The binder covers a largely helical surface of an Rrf2 family transcriptional regulator from Bacteroidota, where nonpolar side chains lie among charged residues and short loops. All structures and outcomes here are computed predictions, untested by experiment.

Target sequence: MFSNAAEYAIKACIWIALNSSEDRYVTINEIIEHTHLPRAFTAKTLQTLAKNKIVNSIKGPNGGFCIMHNKPEDISLLAIVQAIDGNGLIHNCVLGLDVCSDIKPCPAHPKFKPIRNEITNFLMNTSLKDLTRGIHEKEVFLKL

Starting binder, 64 residues: SDPFDDLFFRLAEYEADAIRRVNGPDPSDDLIDEAARFAASLFGDTSGELADRFRRLLRRRLNA

Predicted complex (target, then binder):
């Protein structure tokens, strides 16, 4: 379960991006109903995403969640993953720092560094908008 | 299809293409395993389940 924290966070962000706009927010009840996860886990995940400026939390009777500034094109997949990691080891790897102390196995394989850089570039260059665009073109809503 | 499954498939394809560019057509099993563990660690893998899934996807793509 906890090994899938990033999976859930990405699914929640996709659902919010597909179902929110300037005039419409996604409630926590809608997210729970779609994901079937416990309320406490869902609330914690959404708090973490809001703290890290991935989603905006709007209070009030018509409140809920939307993507920060309603711009899913500005939210990279890497930003979501880093929010779950707590801004630690993944941030250092993205900056190309030589200290990858807890992410291992960085230093033992000289052919791996270019591959790690490609993975990191993929995460930086894939936006939440990119993830939702293909679904929209297929005219199929996600079953999260 | 599950959007997270689609994401993992896209990442595996991207990673396999990078492995081919760097290592050629016949990468070592050690490199594949290392790449799979790294990708899984970015998503907080603690059980090895994501790493195993990445490894299977990479091998499937690299053998195609």
């Amino acid at each position: 379960m906890f090994s899938n924290a990033a999976e859930y966070a990405i699914k929640a962000c996709i659902w919010i991006a597909l179902n929110s706009s300037e005039d419409r927010y996604v409630t926590i009840n809608e997210i729970i109903e779609h994901t079937h996860l416990p309320r406490a886990f869902t609330a914690k995940t959404l708090q973490t995403l809001a703290k890290n400026k991935i989603v905006n939390s709007i209070k009030g009777p018509n409140g809920g969640f939307c993507i920060m500034h309603n711009k899913p094109e500005d939210i990279s997949l890497l930003a979501i993953v880093q929010a779950i990691d707590g801004n630690g080891l993944i941030h250092n790897c993205v900056l190309g720092l030589d200290v990858c102390s807890d992410i291992k196995p960085c230093p033992a394989h000289p052919k791996f560094k270019p591959i790690r850089n490609e993975i990191t570039n993929f995460l930086m260059n894939t936006s939440l908008k990119d993830l939702t665009r293909g679904i929209h073109e297929k005219e199929v809503f996600l079953k999260l | 299809s599950d959007p997270f499954d689609d994401l993992f498939f896209r990442l595996a394809e991207y990673e396999a293409d990078a492995i081919r560019r760097v290592n050629g057509p016949d990468p070592s099993d050690d490199l594949i395993d290392e790449a799979a563990r790294f990708a899984a660690s970015l998503f907080g893998d603690t059980s090895g389940e994501l790493a195993d899934r990445f490894r299977r996807l990479l091998r499937r793509r690299l053998n195609a």

Binder helix 1 runs from target Ile10 past target Phe122 to target Ile115, while helix 2 covers target Phe112, Ile119 and Leu123. Residues belong to the binder unless marked as the target's. Each mutant is made from the best design so far, called the parent.

## Mutant 1: L7R, S47E

Under L7R and S47E, the interface is predicted to weaken, and no reliable pose emerges. Leu7 in helix 1 rests on target Ile10 and Phe122, whereas loop residue Ser47 has no lasting contact. Charge in that nonpolar patch is the likelier problem. The parent stays.

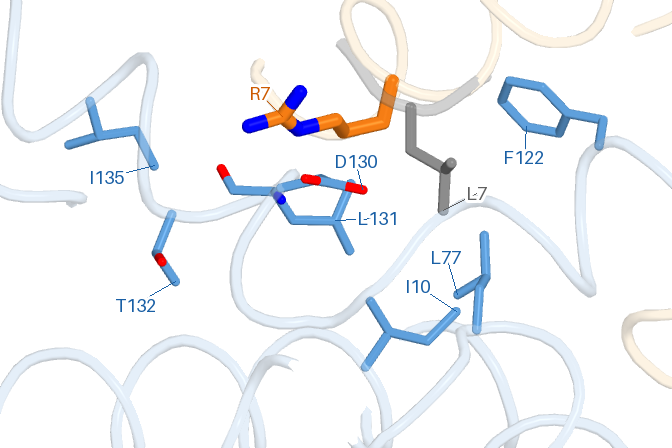
L7R laid onto the parent's pose near target Ile10, Leu77 and Phe122, with the old side chain gray, the new one orange and target residues blue. Only one of the repeated predictions is pictured each time, with dashes for its possible hydrogen bonds; a bond that most other predictions lack is treated as absent in the text.

## Mutant 2: V22I, S41A, L42I, T46E

With V22I, S41A, L42I and T46E in place, predicted engagement is far better than the parent's. Ile22 in helix 1 still meets target Pro114 and Ile115. In helix 2, position 42 trades target Ile90 for Val81 while keeping target Leu123, and Ala41 grazes target Ile90. Loop residue Glu46 gains a backbone hydrogen bond to target Asn4, and Phe43 gains one to target Glu7. Closer fit and backbone pairing may both help, but no mutation is isolated. All four carry forward.

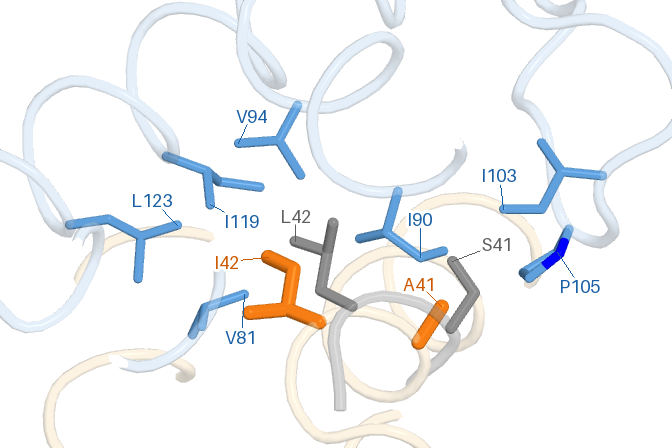
L42I and S41A near target Val81, Ile90 and Leu123.

## Mutant 3: L31M

The L31M mutant is a worse predicted binder than the parent. Either side chain in this helix 2 position meets target Phe112 and Ile115. Asp30 gains a salt bridge to target Lys111, but both new backbone bonds disappear and Phe38 leaves target Cys93. Flexible methionine may seat the helix differently. Leu31 stays.

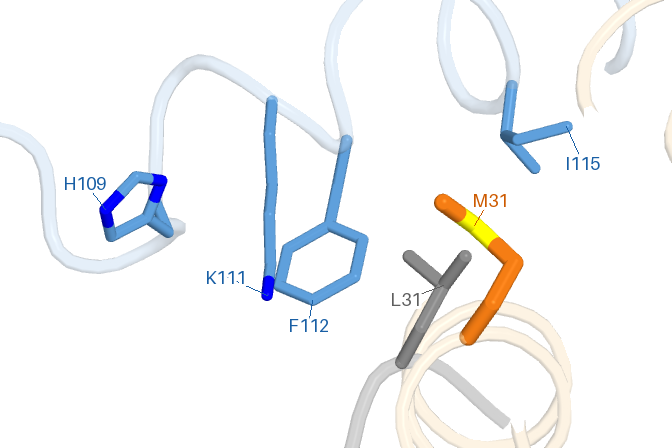
L31M beside target His109, Lys111, Phe112 and Ile115.

## Mutant 4: L7I, E34Q

The L7I, E34Q mutant is expected to associate less readily than the parent. Leu7 reaches target Ile10, Leu77, Phe122 and Leu131; isoleucine, branching nearer the backbone, keeps only the last. In helix 2, Gln34 shifts to target Pro105 and Phe112, losing glutamate's hydrogen bond to the target Ala108 backbone. The Phe43 and Glu46 backbone bonds also go. Either mutation could be responsible, and neither is kept.

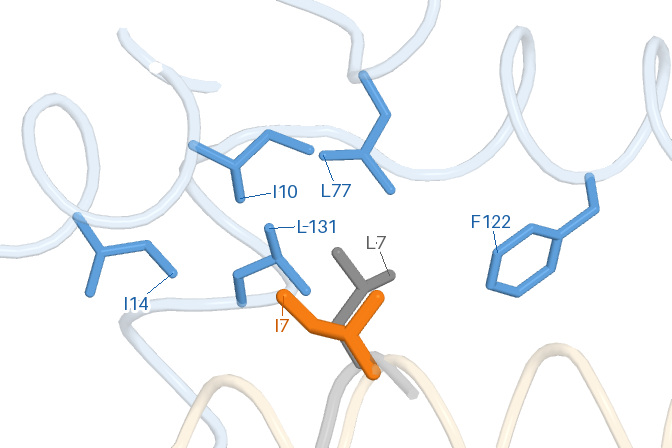
L7I among target Ile10, Leu77, Phe122 and Leu131.

## Mutant 5: F4Y, E15W

Versus the parent, F4Y with E15W is predicted to bind far worse. In helix 1, Tyr4 retains phenylalanine's contacts with target Glu7, Ile10 and Lys11, while position 15 moves from target Ile119 to Phe112 and Ile115. The pose shifts, taking Ile42 off target Val81 and Leu123, perhaps because tryptophan needs more room. Both are dropped.

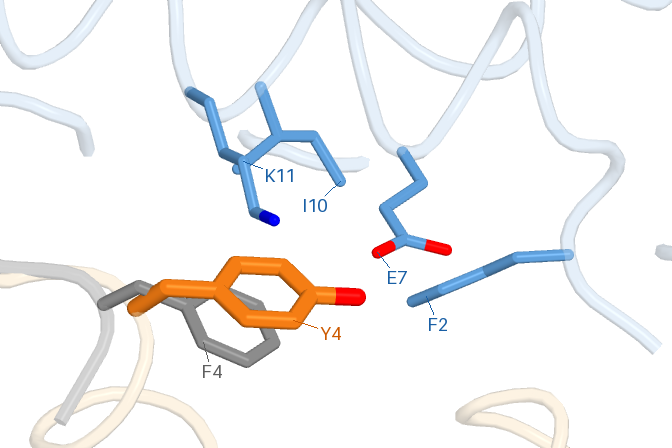
F4Y beside target Phe2, Glu7, Ile10 and Lys11.

## Mutant 6: S28R

Under S28R, the modelled interface becomes weaker. Loop residue Ser28 has no stable target contact, and arginine only brushes target His109. The Phe43 and Glu46 backbone bonds are lost, though the local contacts do not explain why. Ser28 stays.

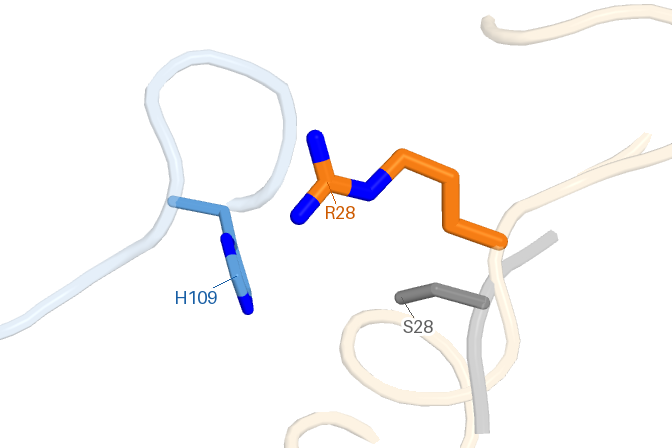
S28R near target His109.

## Mutant 7: F9L, L11V, I22V, N23R

With F9L, L11V, I22V and N23R in helix 1, predicted engagement is worse than the parent's. Position 9 remains off the interface, and both valines keep their predecessors' partners. Arg23 hydrogen-bonds to the backbone of target Lys111, a residue asparagine only skims. However, Leu7 loses target Leu77 and Phe122, suggesting that smaller side chains support this helix less well. None is kept.

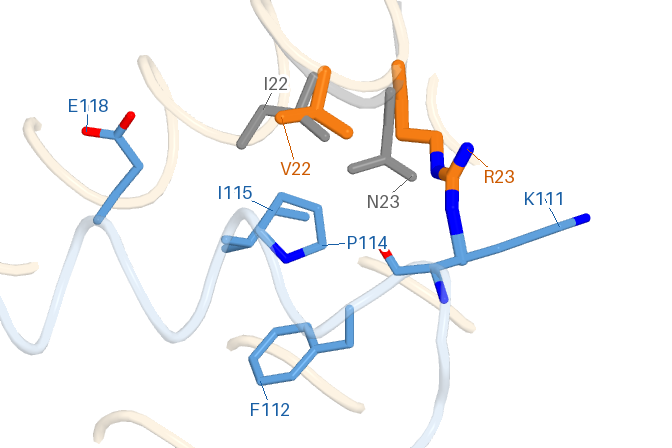
I22V and N23R near target Lys111, Pro114 and Ile115.

## Mutant 8: I22V, L31Y, F38Y, F43D

The I22V, L31Y, F38Y, F43D mutant is a far worse predicted binder, and cannot be placed with confidence. In the parent's helix 2, Phe38 nestles among target Cys93, Val94, Phe112 and Ile119, and Phe43 covers target Glu7 and Ile10. Ile22 and Leu31 share target Ile115. Adding hydroxyls and a charge to these mostly nonpolar contacts is probably costly. All four are dropped.

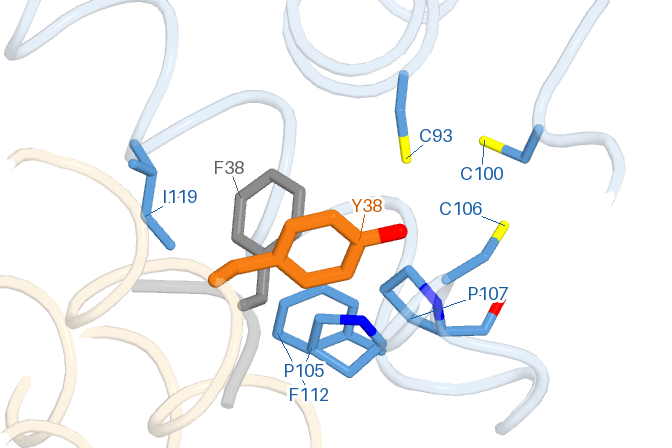
F38Y laid onto the parent's pose near target Cys93, Phe112 and Ile119.

## Mutant 9: E34M

The E34M mutant is expected to associate about as readily as the parent. Glutamate touches target Pro107 and bonds to the target Ala108 backbone; methionine instead lies against target Pro105, His109 and Phe112. Glu46 also loses its backbone bond, so nonpolar gains may just offset polar losses. The parent stays.

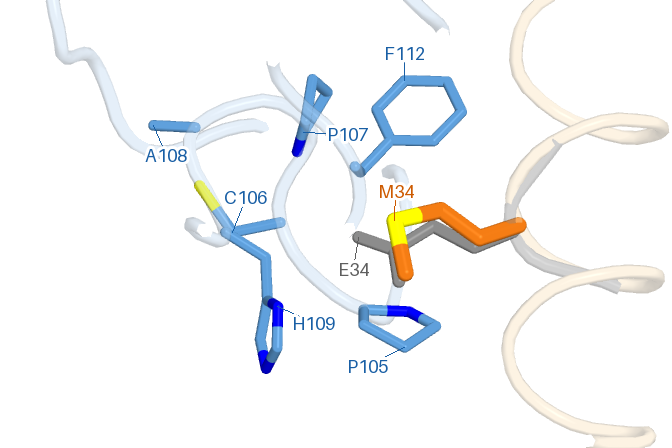
E34M near target Pro105, Ala108, His109 and Phe112.

## Mutant 10: R10E, E13R

Versus the parent, R10E with E13R is predicted to bind better. In helix 1, Arg10 only skims target Phe122 and nearby residues, whereas Glu10 settles against that ring. Position 13 has no steady target contact either way. The shorter side chain may fit better, though the two mutations are not separated. Both carry forward.

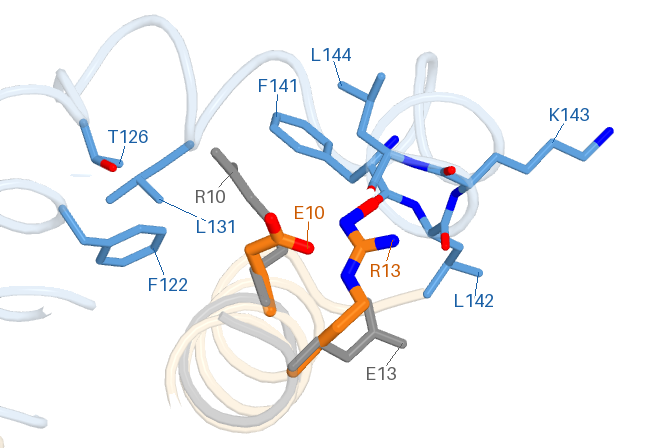
R10E and E13R with target Phe122, Thr126 and Leu131.

## Mutant 11: L31I, I42L

Under L31I and I42L, the computed interface becomes far weaker. Position 31 exchanges target Ile115 for Lys111, position 42 keeps target Leu123 but loses Val81, and Phe43 no longer rests on target Glu7. Both mutations preserve size, so branching appears to matter. Neither is kept.

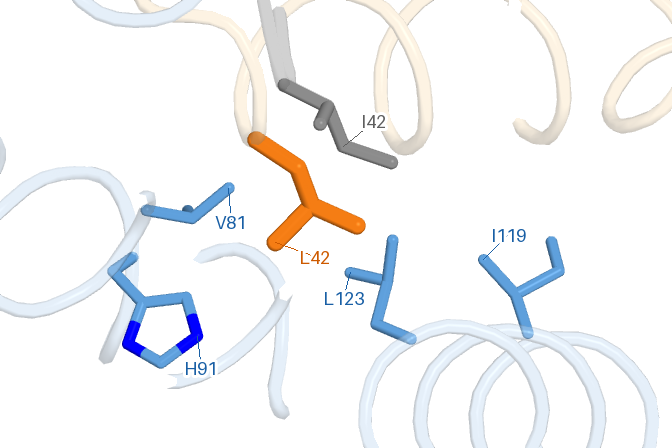
I42L near target Val81, Ile119 and Leu123.

## Mutant 12: F4R, L7M, L31Y, A41Q

With F4R, L7M, L31Y and A41Q in place, predicted engagement is far worse, with no dependable pose. In the parent, Phe4 covers target Ile10, Leu7 meets target Phe122, Leu31 meets target Phe112, and Ala41 is peripheral. Disturbing three nonpolar anchors together plausibly explains the loss. The parent stays.

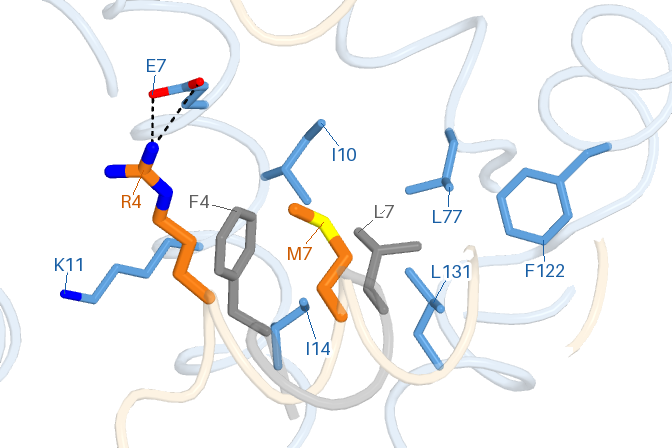
L7M and F4R laid onto the parent's pose near target Glu7, Ile10, Lys11 and Phe122.

## Mutant 13: N23A, E34M

The N23A, E34M mutant is a better predicted binder than the parent. Ala23 largely gives up asparagine's contact with target Lys111. Glu34 in this parent meets only target Phe112, while Met34 adds target Pro107 and His109. E34M alone made little difference earlier, so the gain may reflect Ala23, the pairing or the changed parent. Both carry forward.

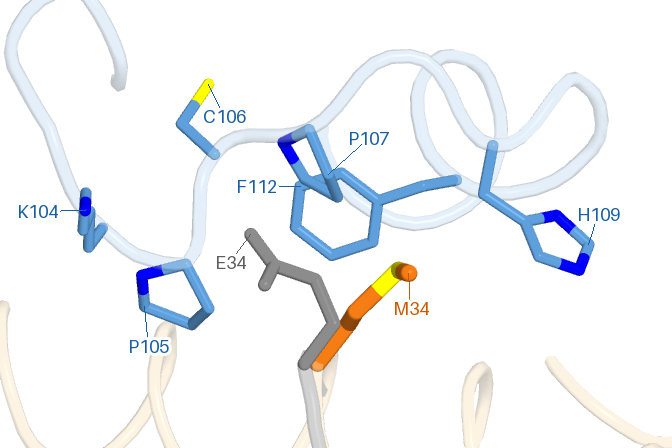
E34M beside target Pro107, His109 and Phe112.

## Mutant 14: F8I

The F8I mutant is expected to associate more readily than the parent. Neither side chain at this helix 1 position holds a target contact, and Leu11 loses target Ile119. The contacts do not explain the gain. Ile8 carries forward.

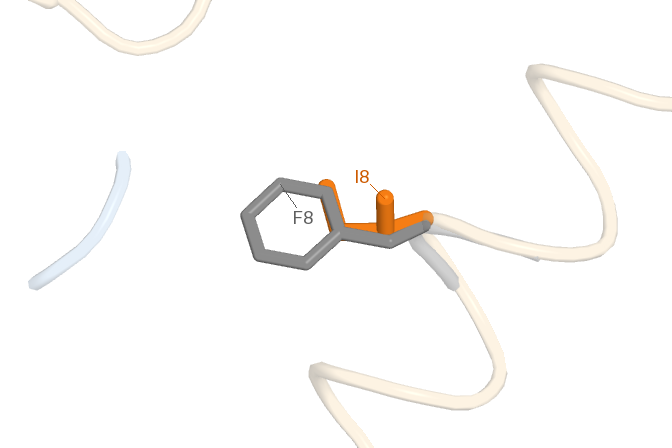
F8I, with no target residue close enough to draw.

## Mutant 15: L31K

Versus the parent, L31K is predicted to bind worse. Leucine touches target His109, Lys111, Phe112 and Ile115; lysine retains only target Phe112. Met34 loses target His109, and Phe38 loses target Cys93 and Phe112. A positive charge probably suits this nonpolar patch poorly, particularly beside a target lysine. Leu31 stays.

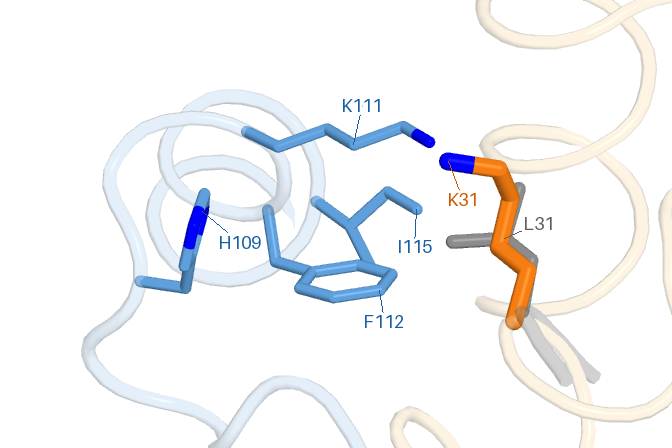
L31K beside target His109, Lys111, Phe112 and Ile115.

## Mutant 16: D30E, L58V

Under D30E and L58V, the predicted interface is about as strong as before. The longer Glu30 in helix 2 hydrogen-bonds to target His109, where aspartate has no steady contact. Position 58 in helix 3 remains off the interface. Pro3 loses target Ile135 and Phe38 loses target Val94, possibly cancelling the gain. Neither is kept.

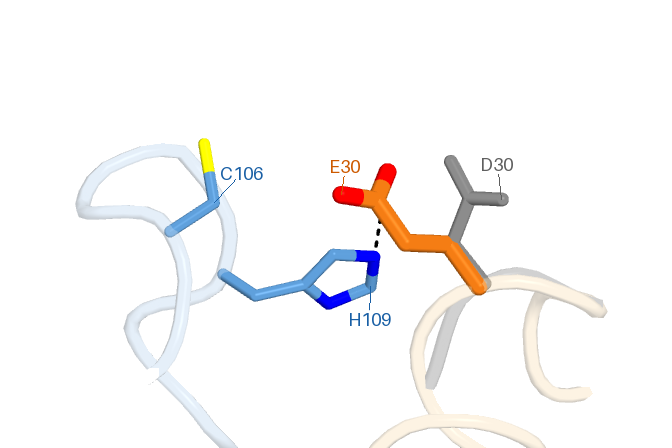
D30E near target Cys106 and His109.

## The resulting design

Mutant 14 is the best overall and is predicted to bind far better than the start, with a confidently modelled interface. It carries F8I, R10E, E13R, V22I, N23A, E34M, S41A, L42I and T46E.

Final sequence: SDPFDDLIFELARYEADAIRRIAGPDPSDDLIDMAARFAAAIFGDESGELADRFRRLLRRRLNA

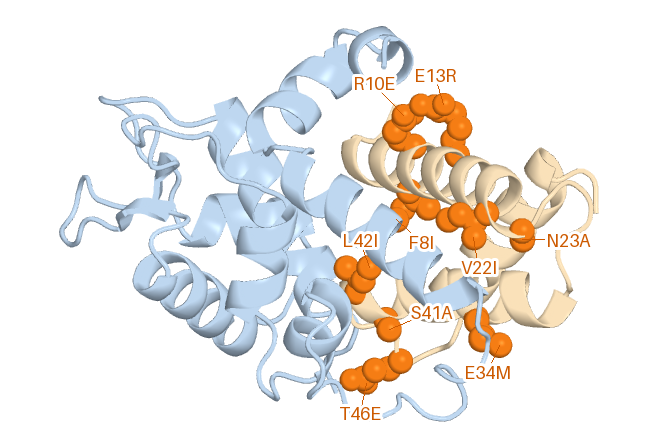
The final complex, with the target pale blue, the binder pale orange and side chains that differ from the start as orange spheres.

## What this target wants

The predictions favor two helices presenting closely fitted nonpolar side chains. On helix 1, Phe4 covers target Ile10, Leu7 and Leu11 meet target Phe122, and Ile19 and Ile22 meet target Ile115. On helix 2, Leu31, Met34 and Phe38 surround target Phe112, Ile42 spans target Val81 and Leu123, and Phe43 covers target Ile10.

Polar contacts complete the modelled fit. Tyr14 hydrogen-bonds to target Glu118, Arg21 forms a salt bridge with it, and the Phe43 and Gly44 backbones pair with those of target Glu7 and Asn4. Away from the interface, isoleucine is favored over phenylalanine at position 8.

The predictions argue for keeping leucine at 31, where methionine and lysine each fare worse alone, and for avoiding arginine at 28. Combined mutations also suggest avoiding charge at 4, 7 and 43, tryptophan at 15 and leucine at 42. A new peripheral hydrogen bond or salt bridge brings no predicted benefit in these mutants when central packing or backbone pairing is lost.